A nanobody against a GIY-YIG nuclease family protein

The surface this nanobody covers has two adjoining parts: a strand where hydrophobic and acidic side chains mingle, and a helical face of methionine, phenylalanine and leucine with charged residues at its edges. The target is a GIY-YIG nuclease family protein from the PVC group of bacteria, possibly a single domain of it. All structures and binding outcomes here are computed predictions, and none comes from an experiment.

Target sequence: MARVSLSESISASDPRPAAYALLSASRQYIYKGACRNLKERLRDHQAGRCPKTRHRRPLELLHFEYCRDYSEALKMETFLKSGQGRKMLKSLLSE

Starting nanobody: QVQLVESGGGLVQPGGRLRLSCAASGFTGPPFGVQWYRQSPGTERELVAAINFYLGKTDYGDSVKGRFTISRDNAKTTVYLEMNSLKPEDTATYYCSARRRGREYWGRGTQVTVSS

Numbering runs sequentially along each chain and follows no antibody scheme. Every swap is in the binder, and each variant is compared with the parent sequence, meaning the best design up to that point.

Taken on its own, p.Phe32Tyr appears to disfavor predicted binding. In the parent sequence, this CDR1 phenylalanine lies against target His63, Glu65, Met76, Phe79 and Met88, spanning strand and helices. The variant cannot be placed reliably on the target, so its contacts are unknown. The added hydroxyl may be hard to accommodate in this snug, partly greasy site.

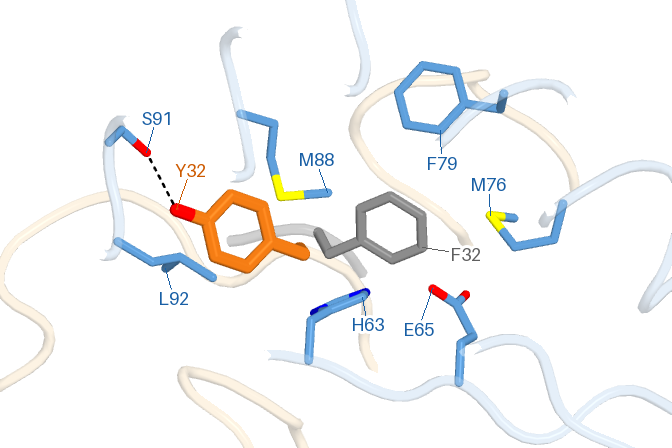
The p.Phe32Tyr swap near target His63, Glu65, Met76, Phe79 and Met88, with the old side chain gray, the new one orange and target residues blue. Throughout, dashed lines are the polar contacts of just the one model drawn; the text follows the consensus of the predictions, so the two can differ.

Carrying p.Arg101Met, the binder is expected to attach less firmly. Arg101 in CDR3 forms a salt bridge with target Glu60, touches Leu62 and Leu92, and hydrogen bonds to the Leu92 backbone, though it also sits near the target's like-charged Arg27. The variant has no dependable modeled position. Methionine keeps a long, flexible chain but lacks the charged tip, which is probably what matters.

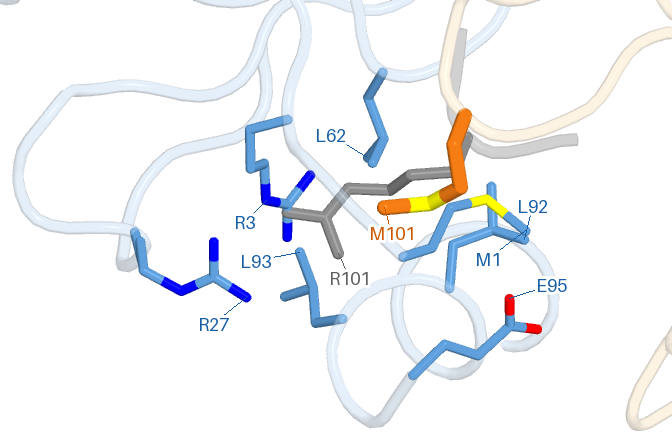
The p.Arg101Met swap with target Arg27, Leu62, Leu92 and Glu95.

When p.Phe53Tyr is modeled, the complex is destabilized. Phe53 in CDR2 has no consistent contact with the target, yet the tyrosine version leaves the binder's placement uncertain. The contacts do not explain this result.

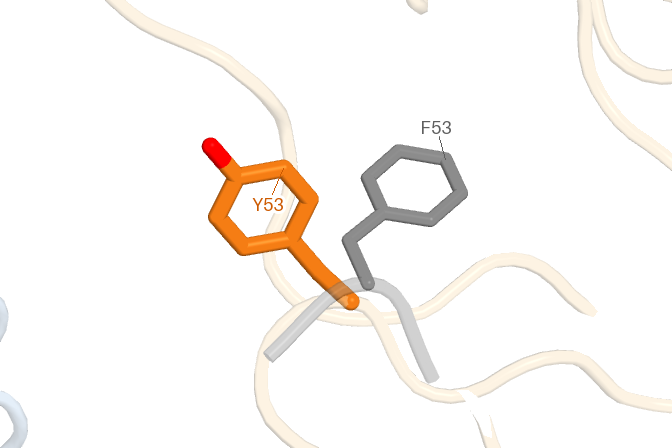
The p.Phe53Tyr swap overlaid on the parent's pose, with no target residue near enough to draw.

The p.Arg100Met variant is predicted to bind worse. Arg100 in CDR3 rests against target Leu92 and pairs with Glu95, the target's last residue. No trustworthy arrangement emerges for the variant. Methionine could plausibly cover the leucine, but it cannot replace the salt bridge.

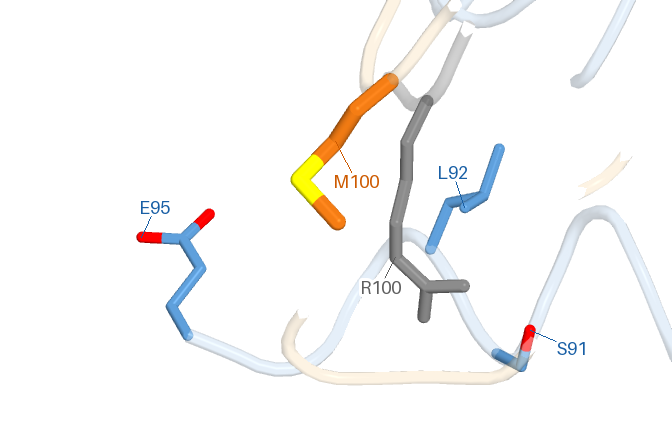
The p.Arg100Met swap with target Ser91, Leu92 and Glu95.

In the model, p.Tyr54Asp pushes binding downward. The CDR2 tyrosine lies across target Phe79 and Met88, and with aspartate the binder's position is unresolved. A short, charged side chain is likely a poor partner for these nonpolar residues, since it would shed water without gaining a counter-charge.

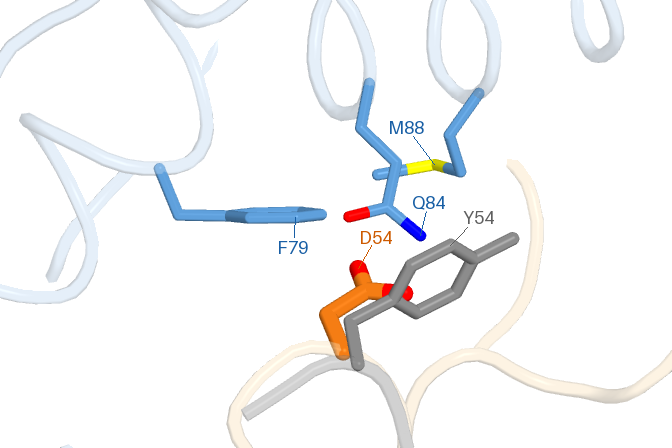
The p.Tyr54Asp swap overlaid on the parent's pose, with target Phe79, Gln84 and Met88.

Taken together, p.Asn52Tyr, p.Arg101Thr and p.Gly102Thr appear to disfavor computed binding. In the parent sequence, Asn52 in CDR2 only grazes target Met76, Arg101 makes its salt bridge and leucine contacts, and Gly102 in CDR3 forms a backbone-to-backbone hydrogen bond with target Leu62. The variant yields no reliable complex. Losing the arginine or crowding the backbone pairing could each hurt, but the three swaps cannot be separated.

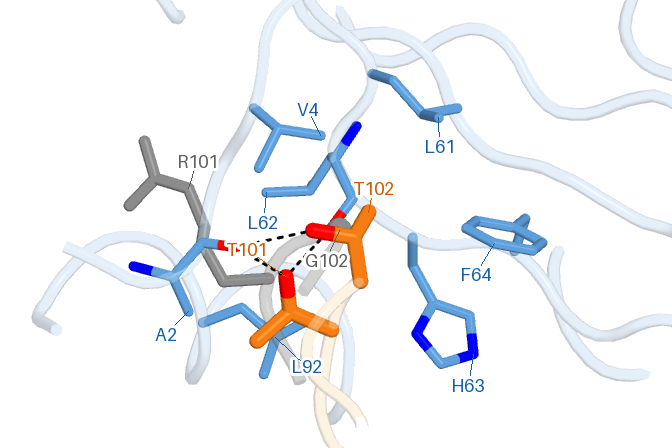
The p.Arg101Thr and p.Gly102Thr swaps with target Leu61, Leu62, His63, Phe64 and Leu92.

Carrying p.Phe32Lys, the binder is predicted to hold the target less firmly. Lysine might in principle reach target Glu65, but the model finds no convincing placement. The likely cost is putting a charge where the phenyl ring meets target Met76, Phe79 and Met88.

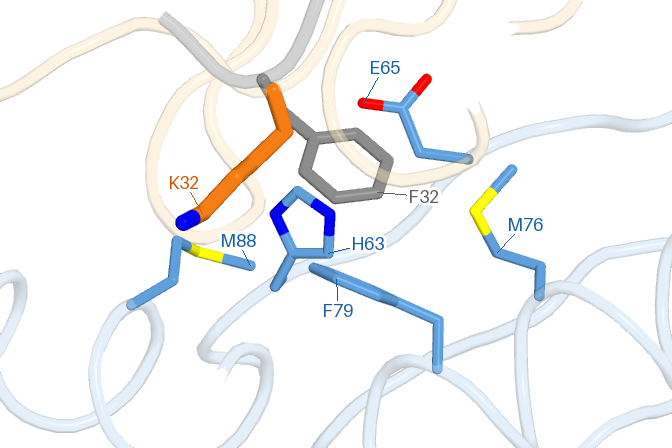
The p.Phe32Lys swap overlaid on the parent's pose, with target His63, Glu65, Met76, Phe79 and Met88.

When p.Arg99Gln is modeled, the complex is greatly stabilized. Arg99 in CDR3 leans on target Phe64 and forms a salt bridge with Glu65. Glutamine keeps the Phe64 contact and gives up the bridge, while the binder's Asn52 gains a hydrogen bond to that glutamate. A smaller, neutral side chain may let the loops settle more closely against the strand, so a salt bridge is not automatically worth keeping. This variant becomes the parent sequence.

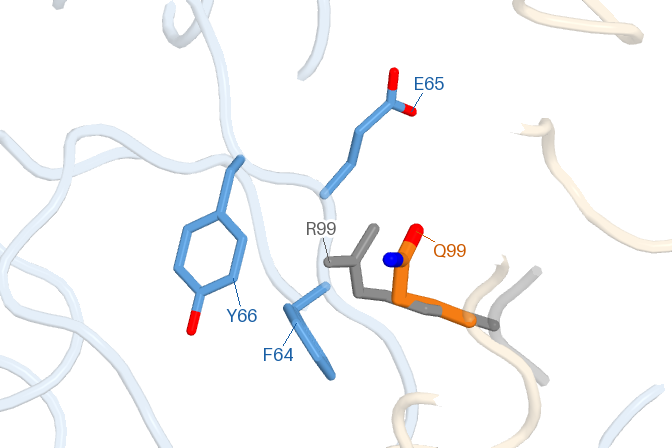
The p.Arg99Gln swap with target Phe64, Glu65 and Tyr66.

The variant combining p.Phe32Leu, p.Tyr54Val and p.Lys57Thr is predicted to bind better. Leu32 keeps target Glu65 and Met88 from the phenylalanine's wider set of neighbors. Val54 retains target Phe79 and trades Met88 for Met76, while Thr57 in CDR2 replaces a salt bridge to target Glu72 with a hydrogen bond.

Nearby contacts shift too. The binder's Leu55 leaves target Phe79 and picks up Glu72 and Lys75, and its Thr58 backbone gains a hydrogen bond to target Arg68. The binder loses the Asp59 salt bridge to target Arg68 and the Asn52 hydrogen bond to target Glu65. Smaller side chains may seat the loops better on the helical face, though no single swap can take the credit. All three pass into the parent sequence.

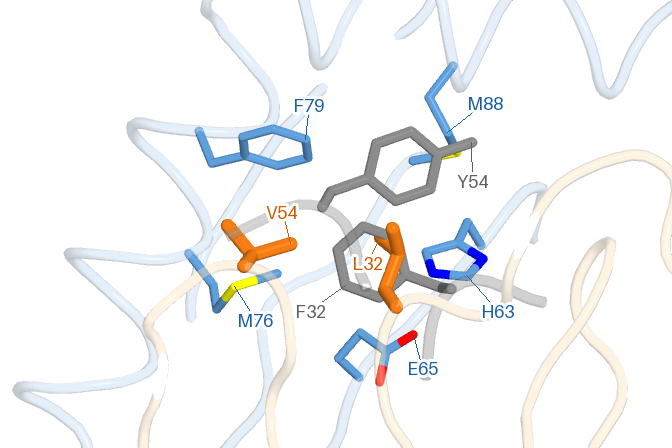
The p.Phe32Leu and p.Tyr54Val swaps with target His63, Glu65, Met76, Phe79 and Met88.

In the prediction, p.Tyr105Val moves binding essentially nowhere. Neither side chain at this CDR3 position touches the target consistently, which fits the neutral result. The binder's Glu104 comes near the target's like-charged Asp14 without evident net cost. The parent sequence keeps its tyrosine.

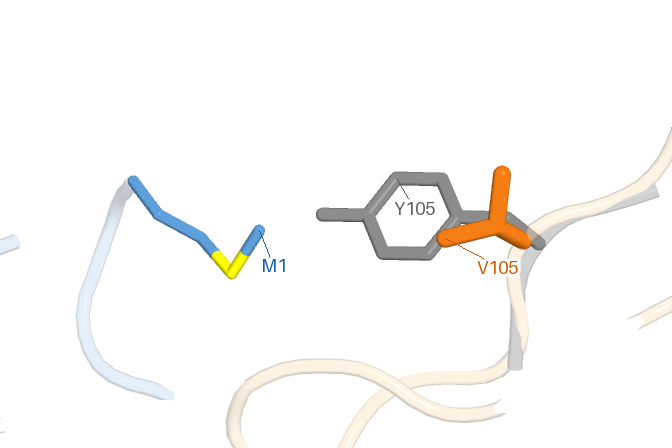
The p.Tyr105Val swap with target Met1.

Taken on its own, p.Arg101Tyr appears to disfavor modeled binding. The ring touches target Met1 and Leu92, but the Glu60 salt bridge, the Leu62 contact and the hydrogen bond to the Leu92 backbone all disappear. The binder's Arg100 also loses its bridge to target Glu95. Removing a positive charge from beside target Arg3 and Arg27 apparently does not repay these losses.

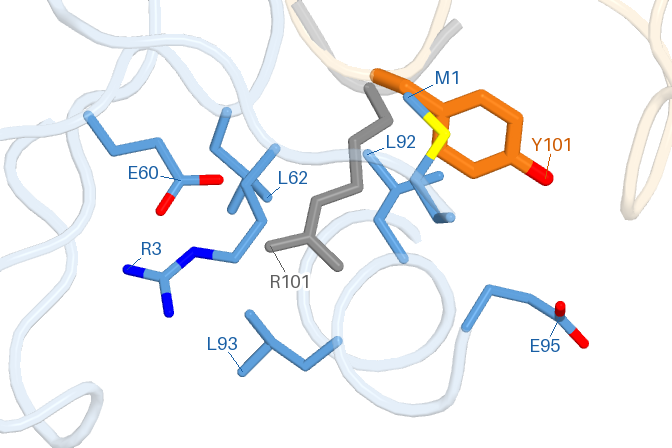
The p.Arg101Tyr swap with target Met1, Arg3, Glu60, Leu62, Leu92 and Glu95.

Carrying p.Gly29Pro, the binder is expected to attach more firmly. The CDR1 glycine has no lasting contact, whereas proline sits against target Met88 and Leu92. The binder's Leu32 exchanges target Met88 for Phe79, and its Thr28 loses a hydrogen bond to target Glu95. Proline probably helps by covering hydrophobic surface, and it may also stiffen the loop. It joins the parent sequence.

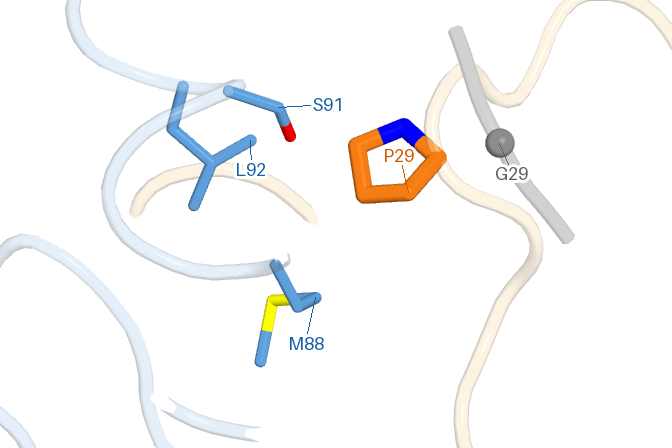
The p.Gly29Pro swap with target Met88, Ser91 and Leu92.

When p.Leu32Met is modeled, the complex is destabilized. Methionine keeps leucine's contacts with target Glu65 and Phe79 and adds Met88. Elsewhere, binder Tyr37 gains a hydrogen bond to target Asp14, binder Leu47 meets target Arg16, and binder Gln99 meets target Tyr66, while binder Arg103 leaves target Val4. These contacts do not account for the decline, though methionine's flexibility could be a cost. The variant is set aside.

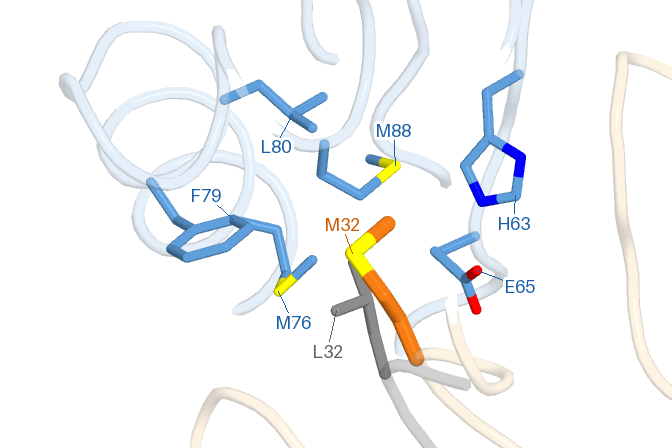
The p.Leu32Met swap with target His63, Glu65, Met76, Phe79 and Met88.

The p.Leu32Ser variant is predicted to bind far worse. Serine hydrogen bonds to target Glu65 but no longer reaches Phe79. The binder's Pro29 also loses target Met88, and its Arg100 loses target Leu92. One new polar bond seems a poor exchange for the nonpolar bulk that helps hold this region against the helices.

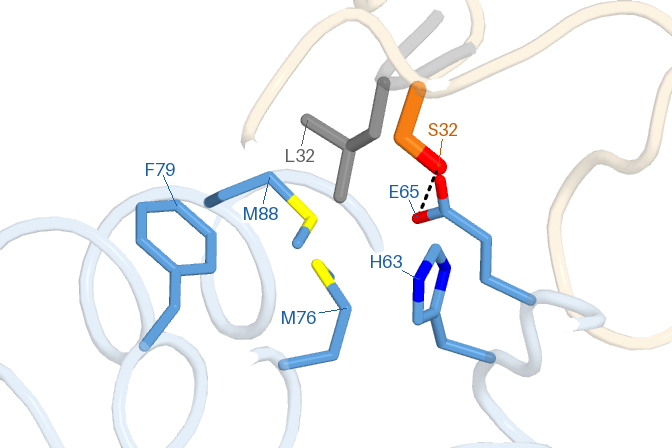
The p.Leu32Ser swap with target His63, Glu65, Met76, Phe79 and Met88.

In the model, p.Gly33Asp pushes binding sharply downward. The CDR1 glycine just brushes target Glu65, whereas aspartate presses against it and brings two negative charges together. Repulsion and crowding are the likely causes, and a new contact between binder Leu32 and target His63 does not offset them.

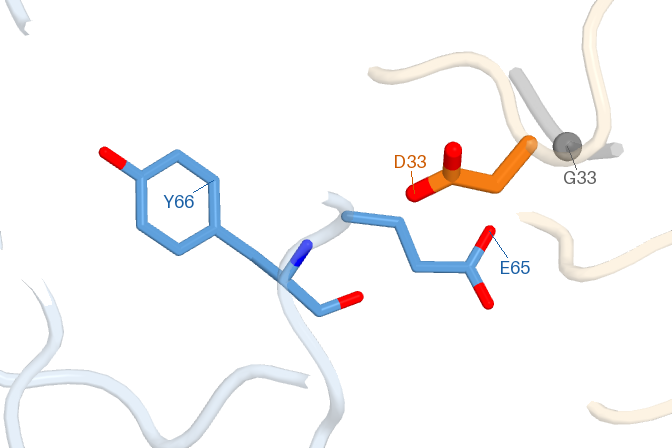
The p.Gly33Asp swap with target Glu65 and Tyr66.

Taken on its own, p.Arg101Glu appears to disfavor predicted binding. A negative charge might suit target Arg27, but the glutamate only touches Leu92, giving up the Glu60 bridge, the Leu62 contact and the backbone hydrogen bond. Binder Arg100 loses target Leu92 and Glu95, and binder Leu32 loses target Phe79, although framework Arg45 gains a bridge to target Asp14. As with methionine and tyrosine, the missing arginine tip is the likely problem.

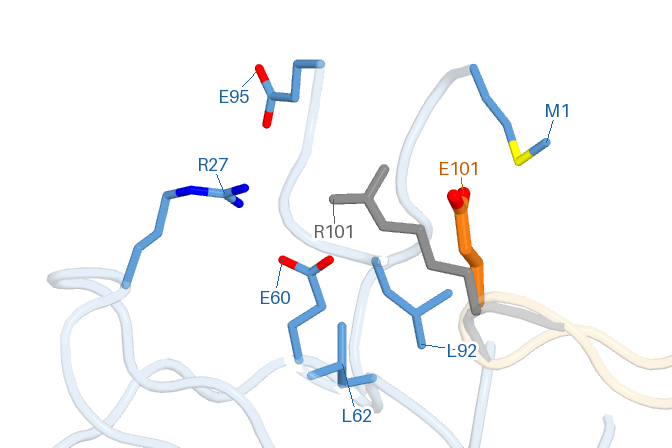
The p.Arg101Glu swap with target Arg27, Glu60, Leu62, Leu92 and Glu95.

Carrying p.Gly102Ser, the binder is expected to attach less firmly. The backbone pairing with target Leu62 survives, and serine both touches target Leu61 and hydrogen bonds to its backbone. Binder Leu47, Arg101 and Glu104 also gain contacts with target Arg16, His63 and Phe64, respectively. These gains leave the decline unexplained, though the loop may prefer a backbone shape that glycine adopts more easily. The parent sequence stays as it is.

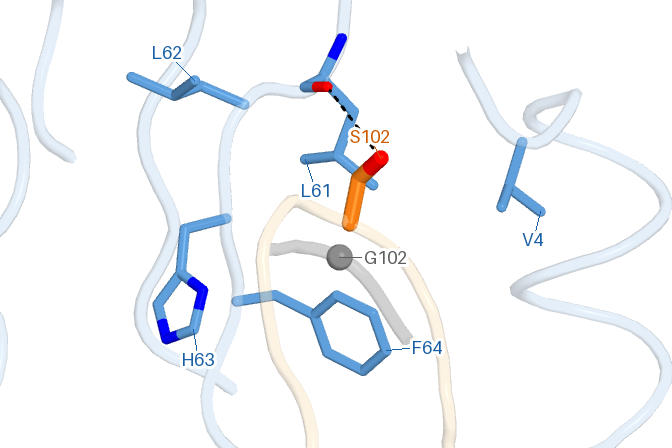
The p.Gly102Ser swap with target Val4, Leu61, Leu62, His63 and Phe64.

The best design overall carries p.Gly29Pro, p.Phe32Leu, p.Tyr54Val, p.Lys57Thr and p.Arg99Gln. It is predicted to bind far better than the starting nanobody, and its interface is modeled with confidence.

Final nanobody: QVQLVESGGGLVQPGGRLRLSCAASGFTPPPLGVQWYRQSPGTERELVAAINFVLGTTDYGDSVKGRFTISRDNAKTTVYLEMNSLKPEDTATYYCSAQRRGREYWGRGTQVTVSS

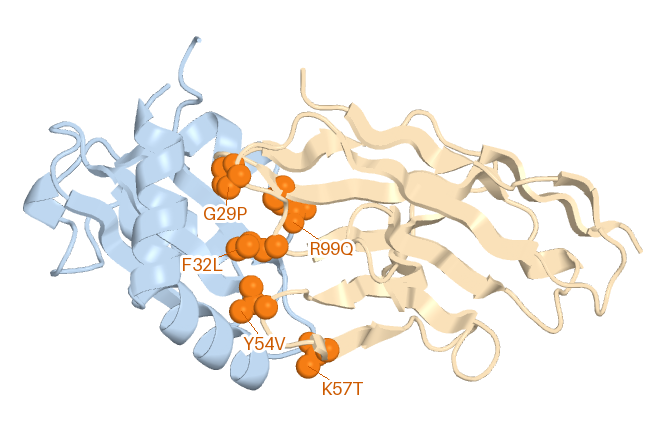
The whole final complex, with the target pale blue, the binder pale orange and side chains that differ from the start shown as orange spheres.

Against this target, the predictions favor compact nonpolar side chains over the helical face: binder Pro29 on target Met88 and Leu92, Leu32 on Phe79, and Val54 and Leu55 around Met76. At the edge, binder Thr57 and the Thr58 backbone hydrogen bond to target Glu72 and Arg68. The support for Val54 and Thr57 comes only from a combined swap, while leucine at 32 also outperforms methionine and serine directly.

Along the strand, the predictions favor neutral Gln99 against target Phe64 and glycine at 102, whose backbone pairs with target Leu62. They favor arginines at binder positions 100 and 101, which bridge to target Glu95 and Glu60 while lying against Leu92. They disfavor replacing either arginine, putting a polar or charged side chain at 32, placing aspartate at 54 or beside target Glu65 at 33, and adding a hydroxyl to Phe53. Extra contacts alone are no guarantee of better predicted binding.